# Designing an antibody Fv against an OsmC-like protein

The site on this OsmC-like protein from Acidobacteriota poses a problem of mixed chemistry. Acidic and basic side chains crowd together among hydrophobic ones on β-strands and an adjoining helix, so a binder charge that complements one residue may repel its neighbour. All structures and binding outcomes here are computed predictions, not measurements.

Target: MTAIIVISLRVTAPGPADARVSVGRRQFSIGRPVEFDDASPHVAALEYALGAVGGEVVNGLREFARRRRLPIEAVEALVTGELQDGLAYLEVIGETGRPRIRRIAIKVFVASVDDRTTRVLFDEMIERLPLVSTLREALDLDIELVLTS

Starting Fv: VH: DVQLQESGPSLVKPSQTLSLTCSVTGDSVSSNGWSWIRKFPGNRLEYMGYVARNGSLSYNPSLKSRISITRDTSKNQYYLDLNSVTTEDTATYYCANRKLEYWGQGTLVTVSA VL: DIVLTQSPATLSVTPGNSVSLSCRASQSIEIVLHWYQQKSHESPRLLIKYASIRMSGIPSRFSGSGSGTDFTLSINSVETEDFGMYFCQQDLIFPFTFGGGTKLEIK

The predicted pose of the binder on its target:
């Protein structure tokens, strides 16, 4: 018998240009797609998706290290996503195709005092992260640990 | 220790398909991403494409429909097919992991009538 | 595609002197720039990853710096085994690209 945890949230449209996500008492806004304009006041859906998987990796590493009392000084990640058929998604007239993220790269920079232990911990953690596990089946998910001194 | 070795013909006629094999030892071909790179006369390097761990393919747009990368887990090999070659495809071809940390020795392929 | 422009194309140096090789990107690539050395009849060898992280076994006379669009590979006290081609490479945005190379040769 497999235990299933259900995660529920609500999405509303309070204005013409954004969606509001409610998770219990917490809220955040999702803006319209970015069309070569970075003046938008809201983070777009694709940006939240990249942030979610990057954040899962960063926070996961910090939590796994904390539980094992492994000191790590700094954790930072650079996350990039490659959107295929982005012009069709951005509604460029005459463009067709199936927009999807084909690749996500996560480069994780960790200041570590024990590189070997940190790499072993990272490898264990990566196999237990649900967004990582899910996205690895759907797209090219390229995660690299970069240990710094 | 990961080692890579290219094999295939050194001479291919124009309009034919260039087919190369990369044999991988020290790692499973299904556990990583694997790439093909070529170096033209005059020392210009081109990243041709790669197959990701999950089998997803990424091809340089300059090669588009001409390139195919496949792998065979039972032989622990991956392959390059480049269709409709011309003399401009003459180059040294390298196999490497996606992150270009391990490289084969390279094999010169000349495209000539 | 992200264009990496290396300069100079050829750099002549007397062994013992120090040199700097430049790589400039057509747009920001953060620190996702890697340096390779290729000697005649050999495969490329990764020297430095992420602008400044020297690979294991690479002599300390090699160092890298830079971020964004401007990157430098420095070789202090060049030795005779250092002559050959040097390439920069980015793998932040596909297709991944290489610079045109700098030939380091004896003066």
């Amino acid at each position: 018998m497999t235990a299933i945890i259900v995660i529920s949230l609500r999405v509303t449209a309070p204005g013409p240009a954004d969606a509001r996500v409610s998770v219990g008492r917490r809220q955040f806004s999702i803006g319209r797609p970015v069309e070569f304009d970075d003046a938008s006041p809201h983070v777009a859906a694709l940006e939240y998706a990249l942030g979610a998987v990057g954040g899962e990796v960063v926070n996961g590493l910090r939590e796994f290290a904390r539980r094992r009392r492994l000191p790590i000084e700094a954790v930072e990640a650079l996350v990039t996503g490659e959107l295929q058929d982005g012009l069709a998604y951005l509604e460029v007239i005459g463009e067709t195709g199936r927009p999807r993220i084909r690749r996500i790269a996560i480069k994780v920079f960790v200041a570590s005092v024990d590189d070997r232990t940190t790499r072993v911990l990272f490898d264990e953690m990566i196999e237990r992260l649900p967004l990582v596990s899910t996205l690895r089946e759907a797209l090219d998910l390229d995660i690299e640990l970069v240990l710094t001194s | 220790d990961v080692q890579l070795q290219e094999s295939g013909p050194s001479l291919v006629k124009p309009s034919q398909t260039l087919s190369l094999t990369c044999s991988v030892t020290g790692d499973s071909v299904s556990s990583n991403g694997w790439s093909w790179i070529r170096k033209f006369p005059g020392n210009r390097l081109e990243y041709m494409g790669y197959v990701a761990r999950n089998g997803s393919l990424s091809y340089n747009p300059s090669l588009k429909s001409r390139i195919s990368i496949t792998r065979d887990t039972s032989k622990n090999q991956y392959y390059l097919d480049l269709n409709s070659v011309t003399t401009e495809d003459t180059a040294t071809y390298y196999c490497a992991n996606r992150k270009l940390e391990y490289w084969g020795q390279g094999t010169l392929v000349t495209v000539s009538a | 595609d992200i264009v990496l422009t290396q300069s100079p194309a050829t750099l002549s140096v007397t062994p013992g002197n120090s040199v700097s090789l430049s790589c400039r990107a057509s747009q920001s690539i953060e620190i996702v720039l890697h340096w390779y050395q290729q000697k005649s009849h050999e495969s490329p060898r990764l020297l430095i990853k992420y602008a400044s992280i020297r690979m294991s076994g690479i002599p300390s006379r090699f160092s890298g710096s830079g971020s964004g669009t401007d990157f430098t590979l420095s070789i202090n006290s060049v030795e005779t085994e250092d002559f050959g081609m040097y390439f920069c490479q980015q793998d932040l945005i596909f297709p991944f690209t290489f610079g045109g190379g700098t030939k380091l040769e004896i003066k």

H: and L: mark the binder's heavy and light chains, each numbered sequentially; target residues have no prefix. Each variant is made from and compared with the template, the best design so far.

## 1. Position L:32

V to I at position L:32 is computed to be strongly negative for binding. The valine in CDR-L1 rests against K107, whereas the variant cannot be placed reliably on the target. There may be no room for an extra carbon, and valine stays.

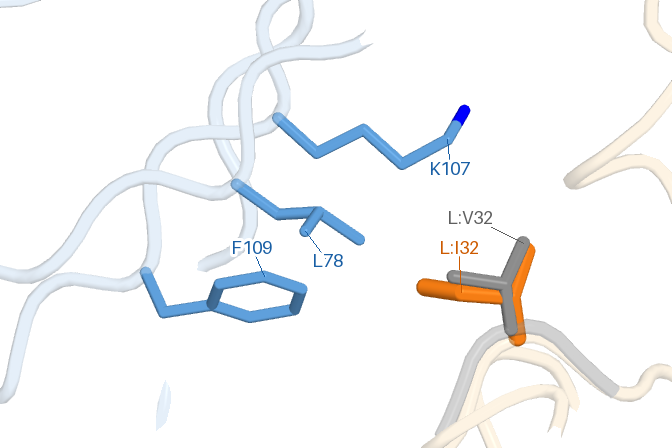
V to I at L:32 near L78, K107 and F109, with the old side chain gray, the new one orange and target residues blue. Each close-up shows one of several predicted models, with close polar atoms joined by dashes; only those that persist from model to model count as bonds in the text.

## 2. Positions H:53 and L:50

With R to Y at H:53 and Y to F at L:50, the Fv is predicted to bind far less tightly, and both are dropped. H:R53 sits near the like-charged R136, while L:Y50 hydrogen-bonds to K107 and E144. Losing that tyrosine's hydroxyl is a plausible cause, but the variant has no dependable pose and neither mutation is tested alone.

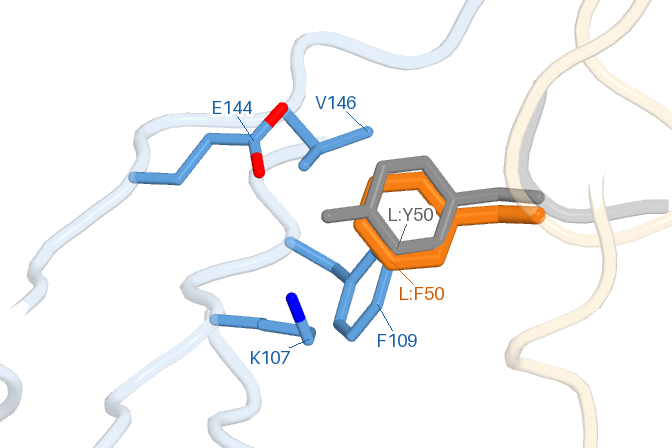
Y to F at L:50, overlaid on the template's pose, with K107, F109, E144 and V146.

## 3. Position L:92

For L to M at position L:92, predicted binding persists about unchanged. Leucine in CDR-L3 lies against L78 and T80; methionine keeps only T80. Elsewhere, H:K99 gains a salt bridge to E144 but approaches the like-charged K107. These shifts may cancel, and leucine stays.

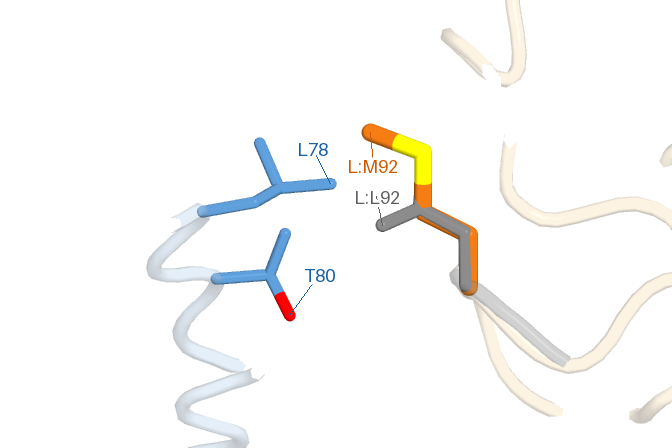
L to M at L:92, with L78 and T80.

## 4. Positions H:53, H:58 and L:94

R to T at H:53, S to I at H:58 and F to G at L:94 give a large predicted affinity loss and are discarded. In the template, H:R53 neighbours R136, H:S58 hydrogen-bonds to R102, and L:F94 has a backbone hydrogen bond with E82. No trustworthy complex emerges, so the lost serine hydroxyl and a floppier CDR-L3 are only possible explanations.

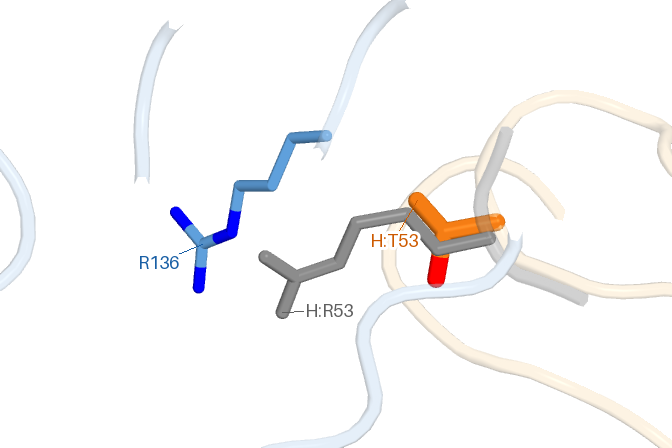
R to T at H:53, overlaid on the template's pose, with R136.

## 5. Positions H:57 and H:99

L to T at H:57 and K to Y at H:99 together boost predicted affinity. Either residue at H:57 only grazes R102. In CDR-H3, tyrosine replaces lysine's salt bridge to D142 with a hydrogen bond and lies against D142 as well as E144. A neutral polar ring may suit acids that have basic neighbours, though its effect is not isolated. Both mutations enter the template.

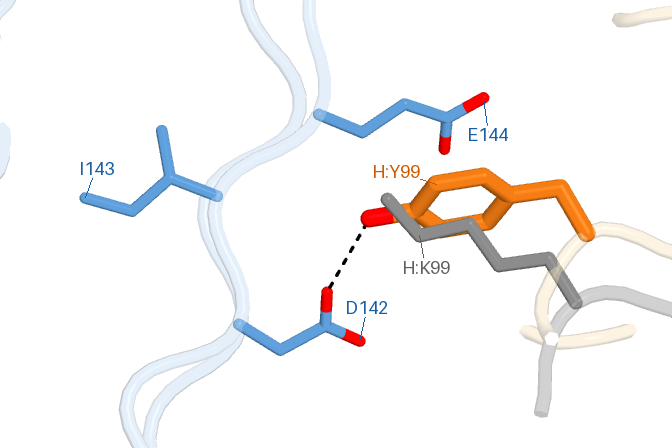
K to Y at H:99, with D142, I143 and E144.

## 6. Positions H:57, H:98 and L:53

The variant with T to N at H:57, R to N at H:98 and I to P at L:53 looks neither better nor worse in prediction and is not kept. H:57 still grazes R102, and L:53 loses its faint contact with V146 and T148. H:98 gives up its D142 salt bridge, perhaps offset by less repulsion from R103 and a new bridge between L:K49 and E144.

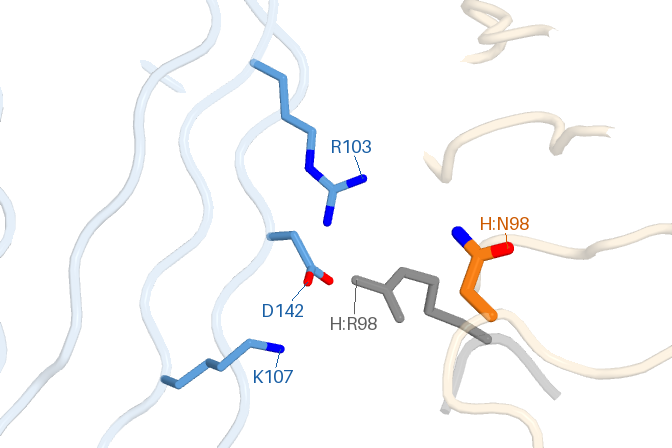
R to N at H:98, with R103, K107 and D142.

## 7. Position L:50

Y to I at position L:50 is computed to be sharply negative for binding. The CDR-L2 tyrosine lies across K107, F109, E144 and V146, hydrogen-bonding to both charged residues. Isoleucine retains only F109 and V146, and L:L92 loses L78. Hydrophobic contact alone seems insufficient here, and tyrosine stays.

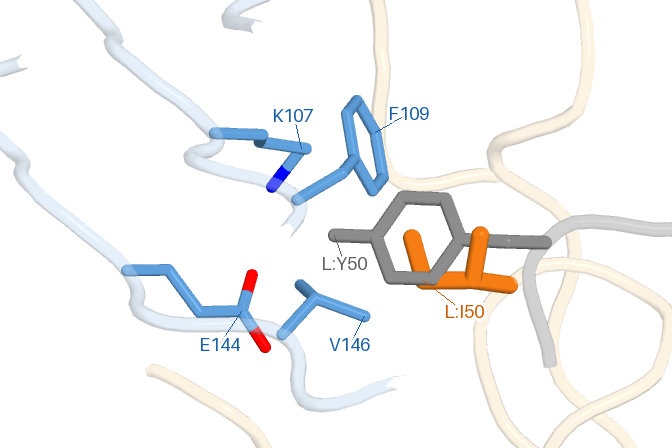
Y to I at L:50, with K107, F109, E144 and V146.

## 8. Positions H:33, H:57 and L:30

With G to S at H:33, T to I at H:57 and E to D at L:30, the modelled Fv binds about as tightly as the template. H:33 still lacks a lasting contact, H:I57 gains a backbone hydrogen bond with R102, and L:30 stays against L78. Polar contacts to R136, E144 and K107 appear elsewhere, while L:L92 loses L78. None of the mutations is kept.

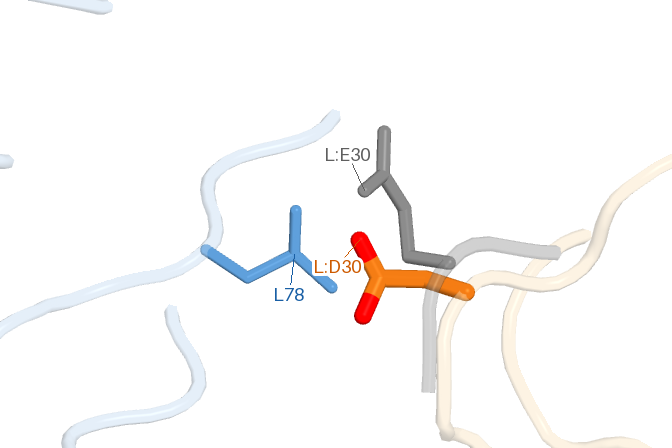
E to D at L:30, with L78.

## 9. Position H:56

For S to F at position H:56, predicted binding improves. Serine in CDR-H2 hardly reaches D140, whereas phenylalanine covers E137, A138, L139 and D140, where the helix leads into a strand. H:Y50 also settles against D140, and H:N54 hydrogen-bonds to the R136 backbone. The ring probably helps by burying surface that serine leaves open, and it joins the template.

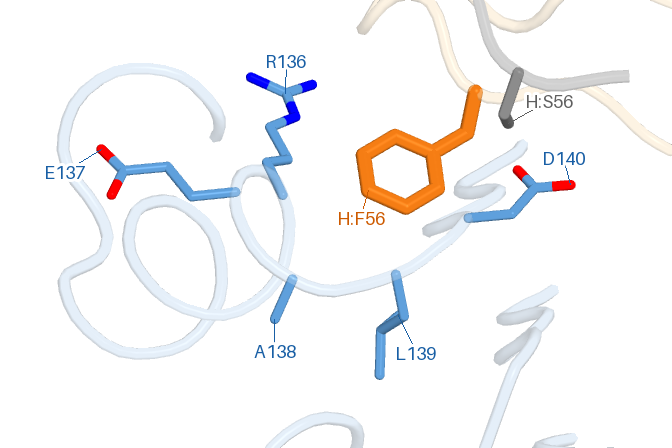
S to F at H:56, with R136 through D140.

## 10. Positions H:56, H:98 and H:99

F to T at H:56, R to K at H:98 and Y to A at H:99 lead to a large predicted affinity loss. Lysine preserves the D142 salt bridge, but threonine only brushes D140, and alanine loses D142 and E144. Removing both rings probably outweighs new CDR-L3 contacts with R103 and E82. The template stands.

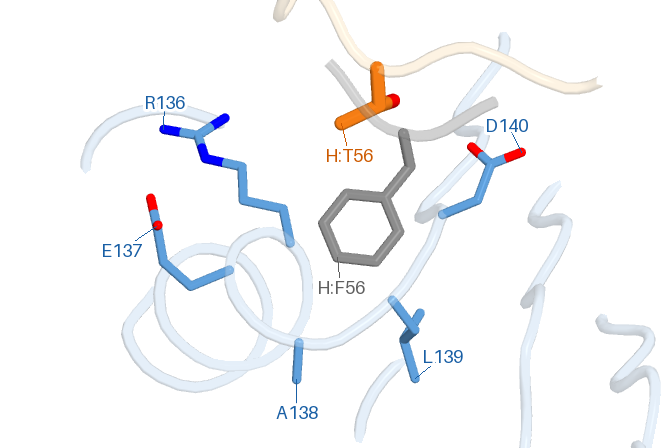
F to T at H:56, with R136 through D140.

## 11. Positions H:98 and H:99

R to L at H:98 and Y to N at H:99 compromise predicted affinity and are dropped. The salt bridge and hydrogen bond to D142 both disappear, leaving marginal contact with D142 and E144, and L:F96 loses R103. Since variant 6 tolerates losing the arginine, the tyrosine may matter more, or D142 may need at least one polar partner.

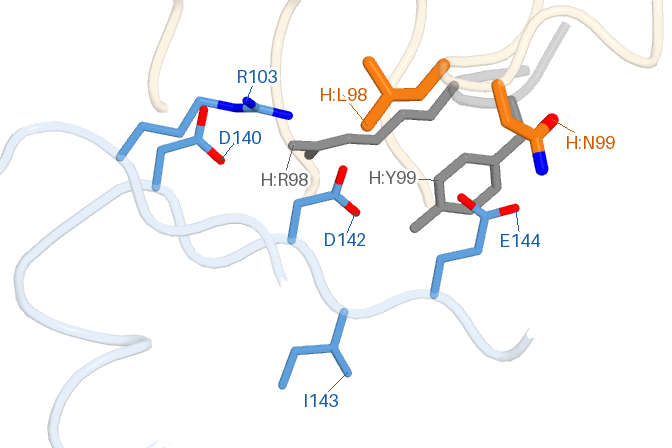
R to L at H:98 and Y to N at H:99, with R103, D140 and D142 through E144.

## 12. Position L:50

The variant with Y to R at position L:50 looks like a far worse binder in prediction. The tyrosine's contacts with K107, F109, E144 and V146 give way to a complex too uncertain to interpret. Arginine could pair with E144, but it may repel K107 and fit the hydrophobic residues poorly. Tyrosine stays.

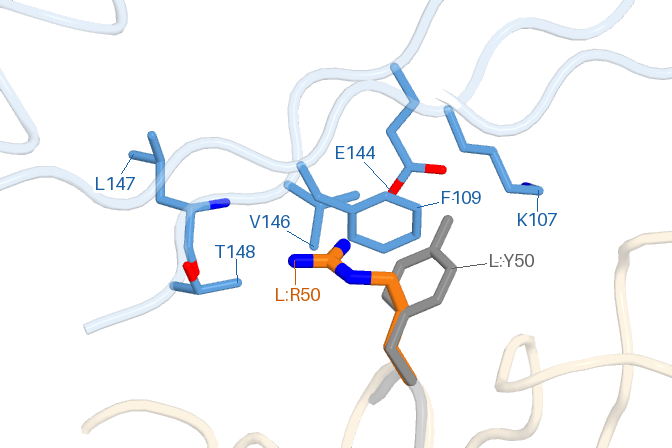
Y to R at L:50, overlaid on the template's pose, with K107, F109, E144 and V146 through T148.

## 13. Positions H:33, H:52 and L:53

G to S at H:33, A to S at H:52 and I to L at L:53 are together computed to be positive for binding and enter the template. Their own contacts do not explain this: as before, H:33 has no stable partner, H:52 skims D140, and L:53 skims V146 through T148. Elsewhere, H:Y99 regains packing against D142 and L:K49 pairs with E144, but H:E101 nears that same acid, H:N54 loses its bonds to the target backbone and L:F96 leaves R103.

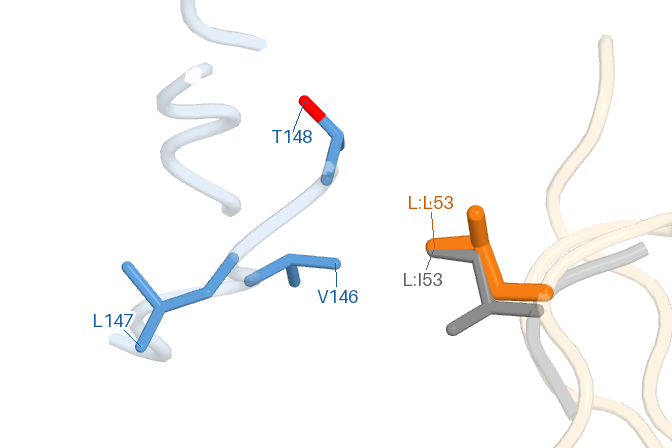
I to L at L:53, with V146, L147 and T148.

## 14. Positions H:54 and H:56

With N to S at H:54 and F to E at H:56, the Fv is expected to bind far less tightly. H:54 is peripheral either way. Glutamate keeps only D140 of the ring's partners, so lost coverage and an acid beside an acid are likely causes, though not isolated. Neither mutation is kept.

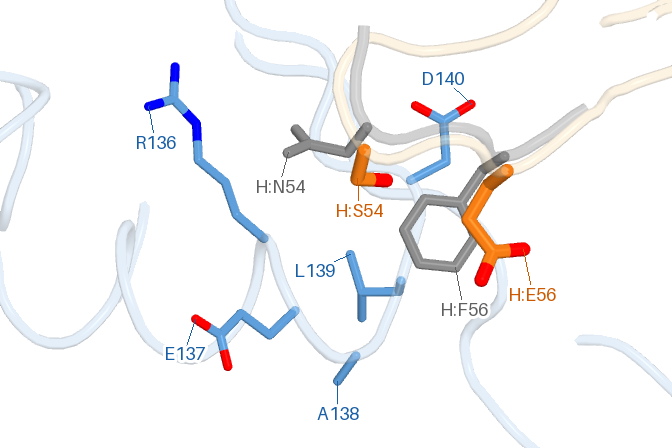
F to E at H:56 and N to S at H:54, with R136 through D140.

## 15. Position L:53

For L to I at position L:53, a reversion, modelled binding stays about the same. Both isomers skim V146 through T148, and the salt bridge between L:K49 and E144 vanishes at no evident cost. The gain in variant 13 therefore probably comes from one or both serines. Leucine stays.

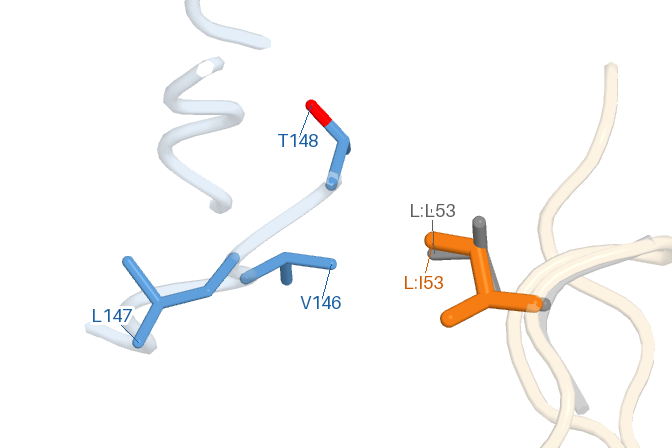
L to I at L:53, with V146, L147 and T148.

## 16. Position H:29

V to I at position H:29 leaves predicted affinity roughly at parity. Neither side chain at this CDR-H1 position consistently meets the target, which probably explains the indifference. Valine stays.

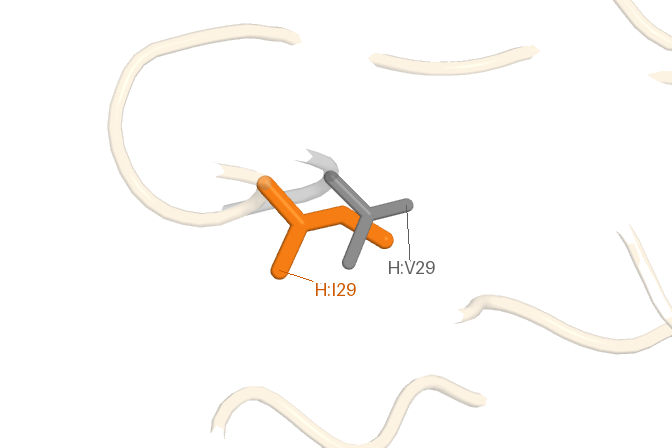
V to I at H:29, with no target residue close enough to draw.

## What this target wants from a binder

Variant 13 is the best design overall, predicted to bind far better than the start, with moderate confidence in its interface. It carries H:S33, H:S52, H:F56, H:T57, H:Y99 and L:L53.

Final Fv: VH: DVQLQESGPSLVKPSQTLSLTCSVTGDSVSSNSWSWIRKFPGNRLEYMGYVSRNGFTSYNPSLKSRISITRDTSKNQYYLDLNSVTTEDTATYYCANRYLEYWGQGTLVTVSA VL: DIVLTQSPATLSVTPGNSVSLSCRASQSIEIVLHWYQQKSHESPRLLIKYASLRMSGIPSRFSGSGSGTDFTLSINSVETEDFGMYFCQQDLIFPFTFGGGTKLEIK

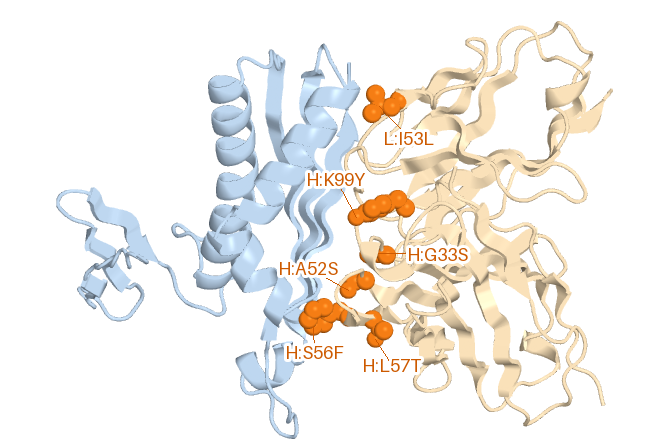
The final complex, with the target pale blue, the binder pale orange and side chains that differ from the start as orange spheres.

The predictions favor aromatic side chains on this charged surface: tyrosine at L:50 to link K107 and E144 while covering F109 and V146, phenylalanine at H:56 over E137 through D140, and probably tyrosine at H:99 against D142 and E144. Around them, H:Y50 hydrogen-bonds to R103 and D140, H:S58 hydrogen-bonds to R102, and L:D91 and H:R98 form salt bridges with K107 and D142 respectively, though none of these is tested alone.

Positions H:29, H:57, L:30, L:53 and L:92 appear more forgiving. The predictions disfavor replacing L:Y50, enlarging L:V32 to isoleucine, placing small or acidic residues at H:56, and leaving D142 without a polar partner.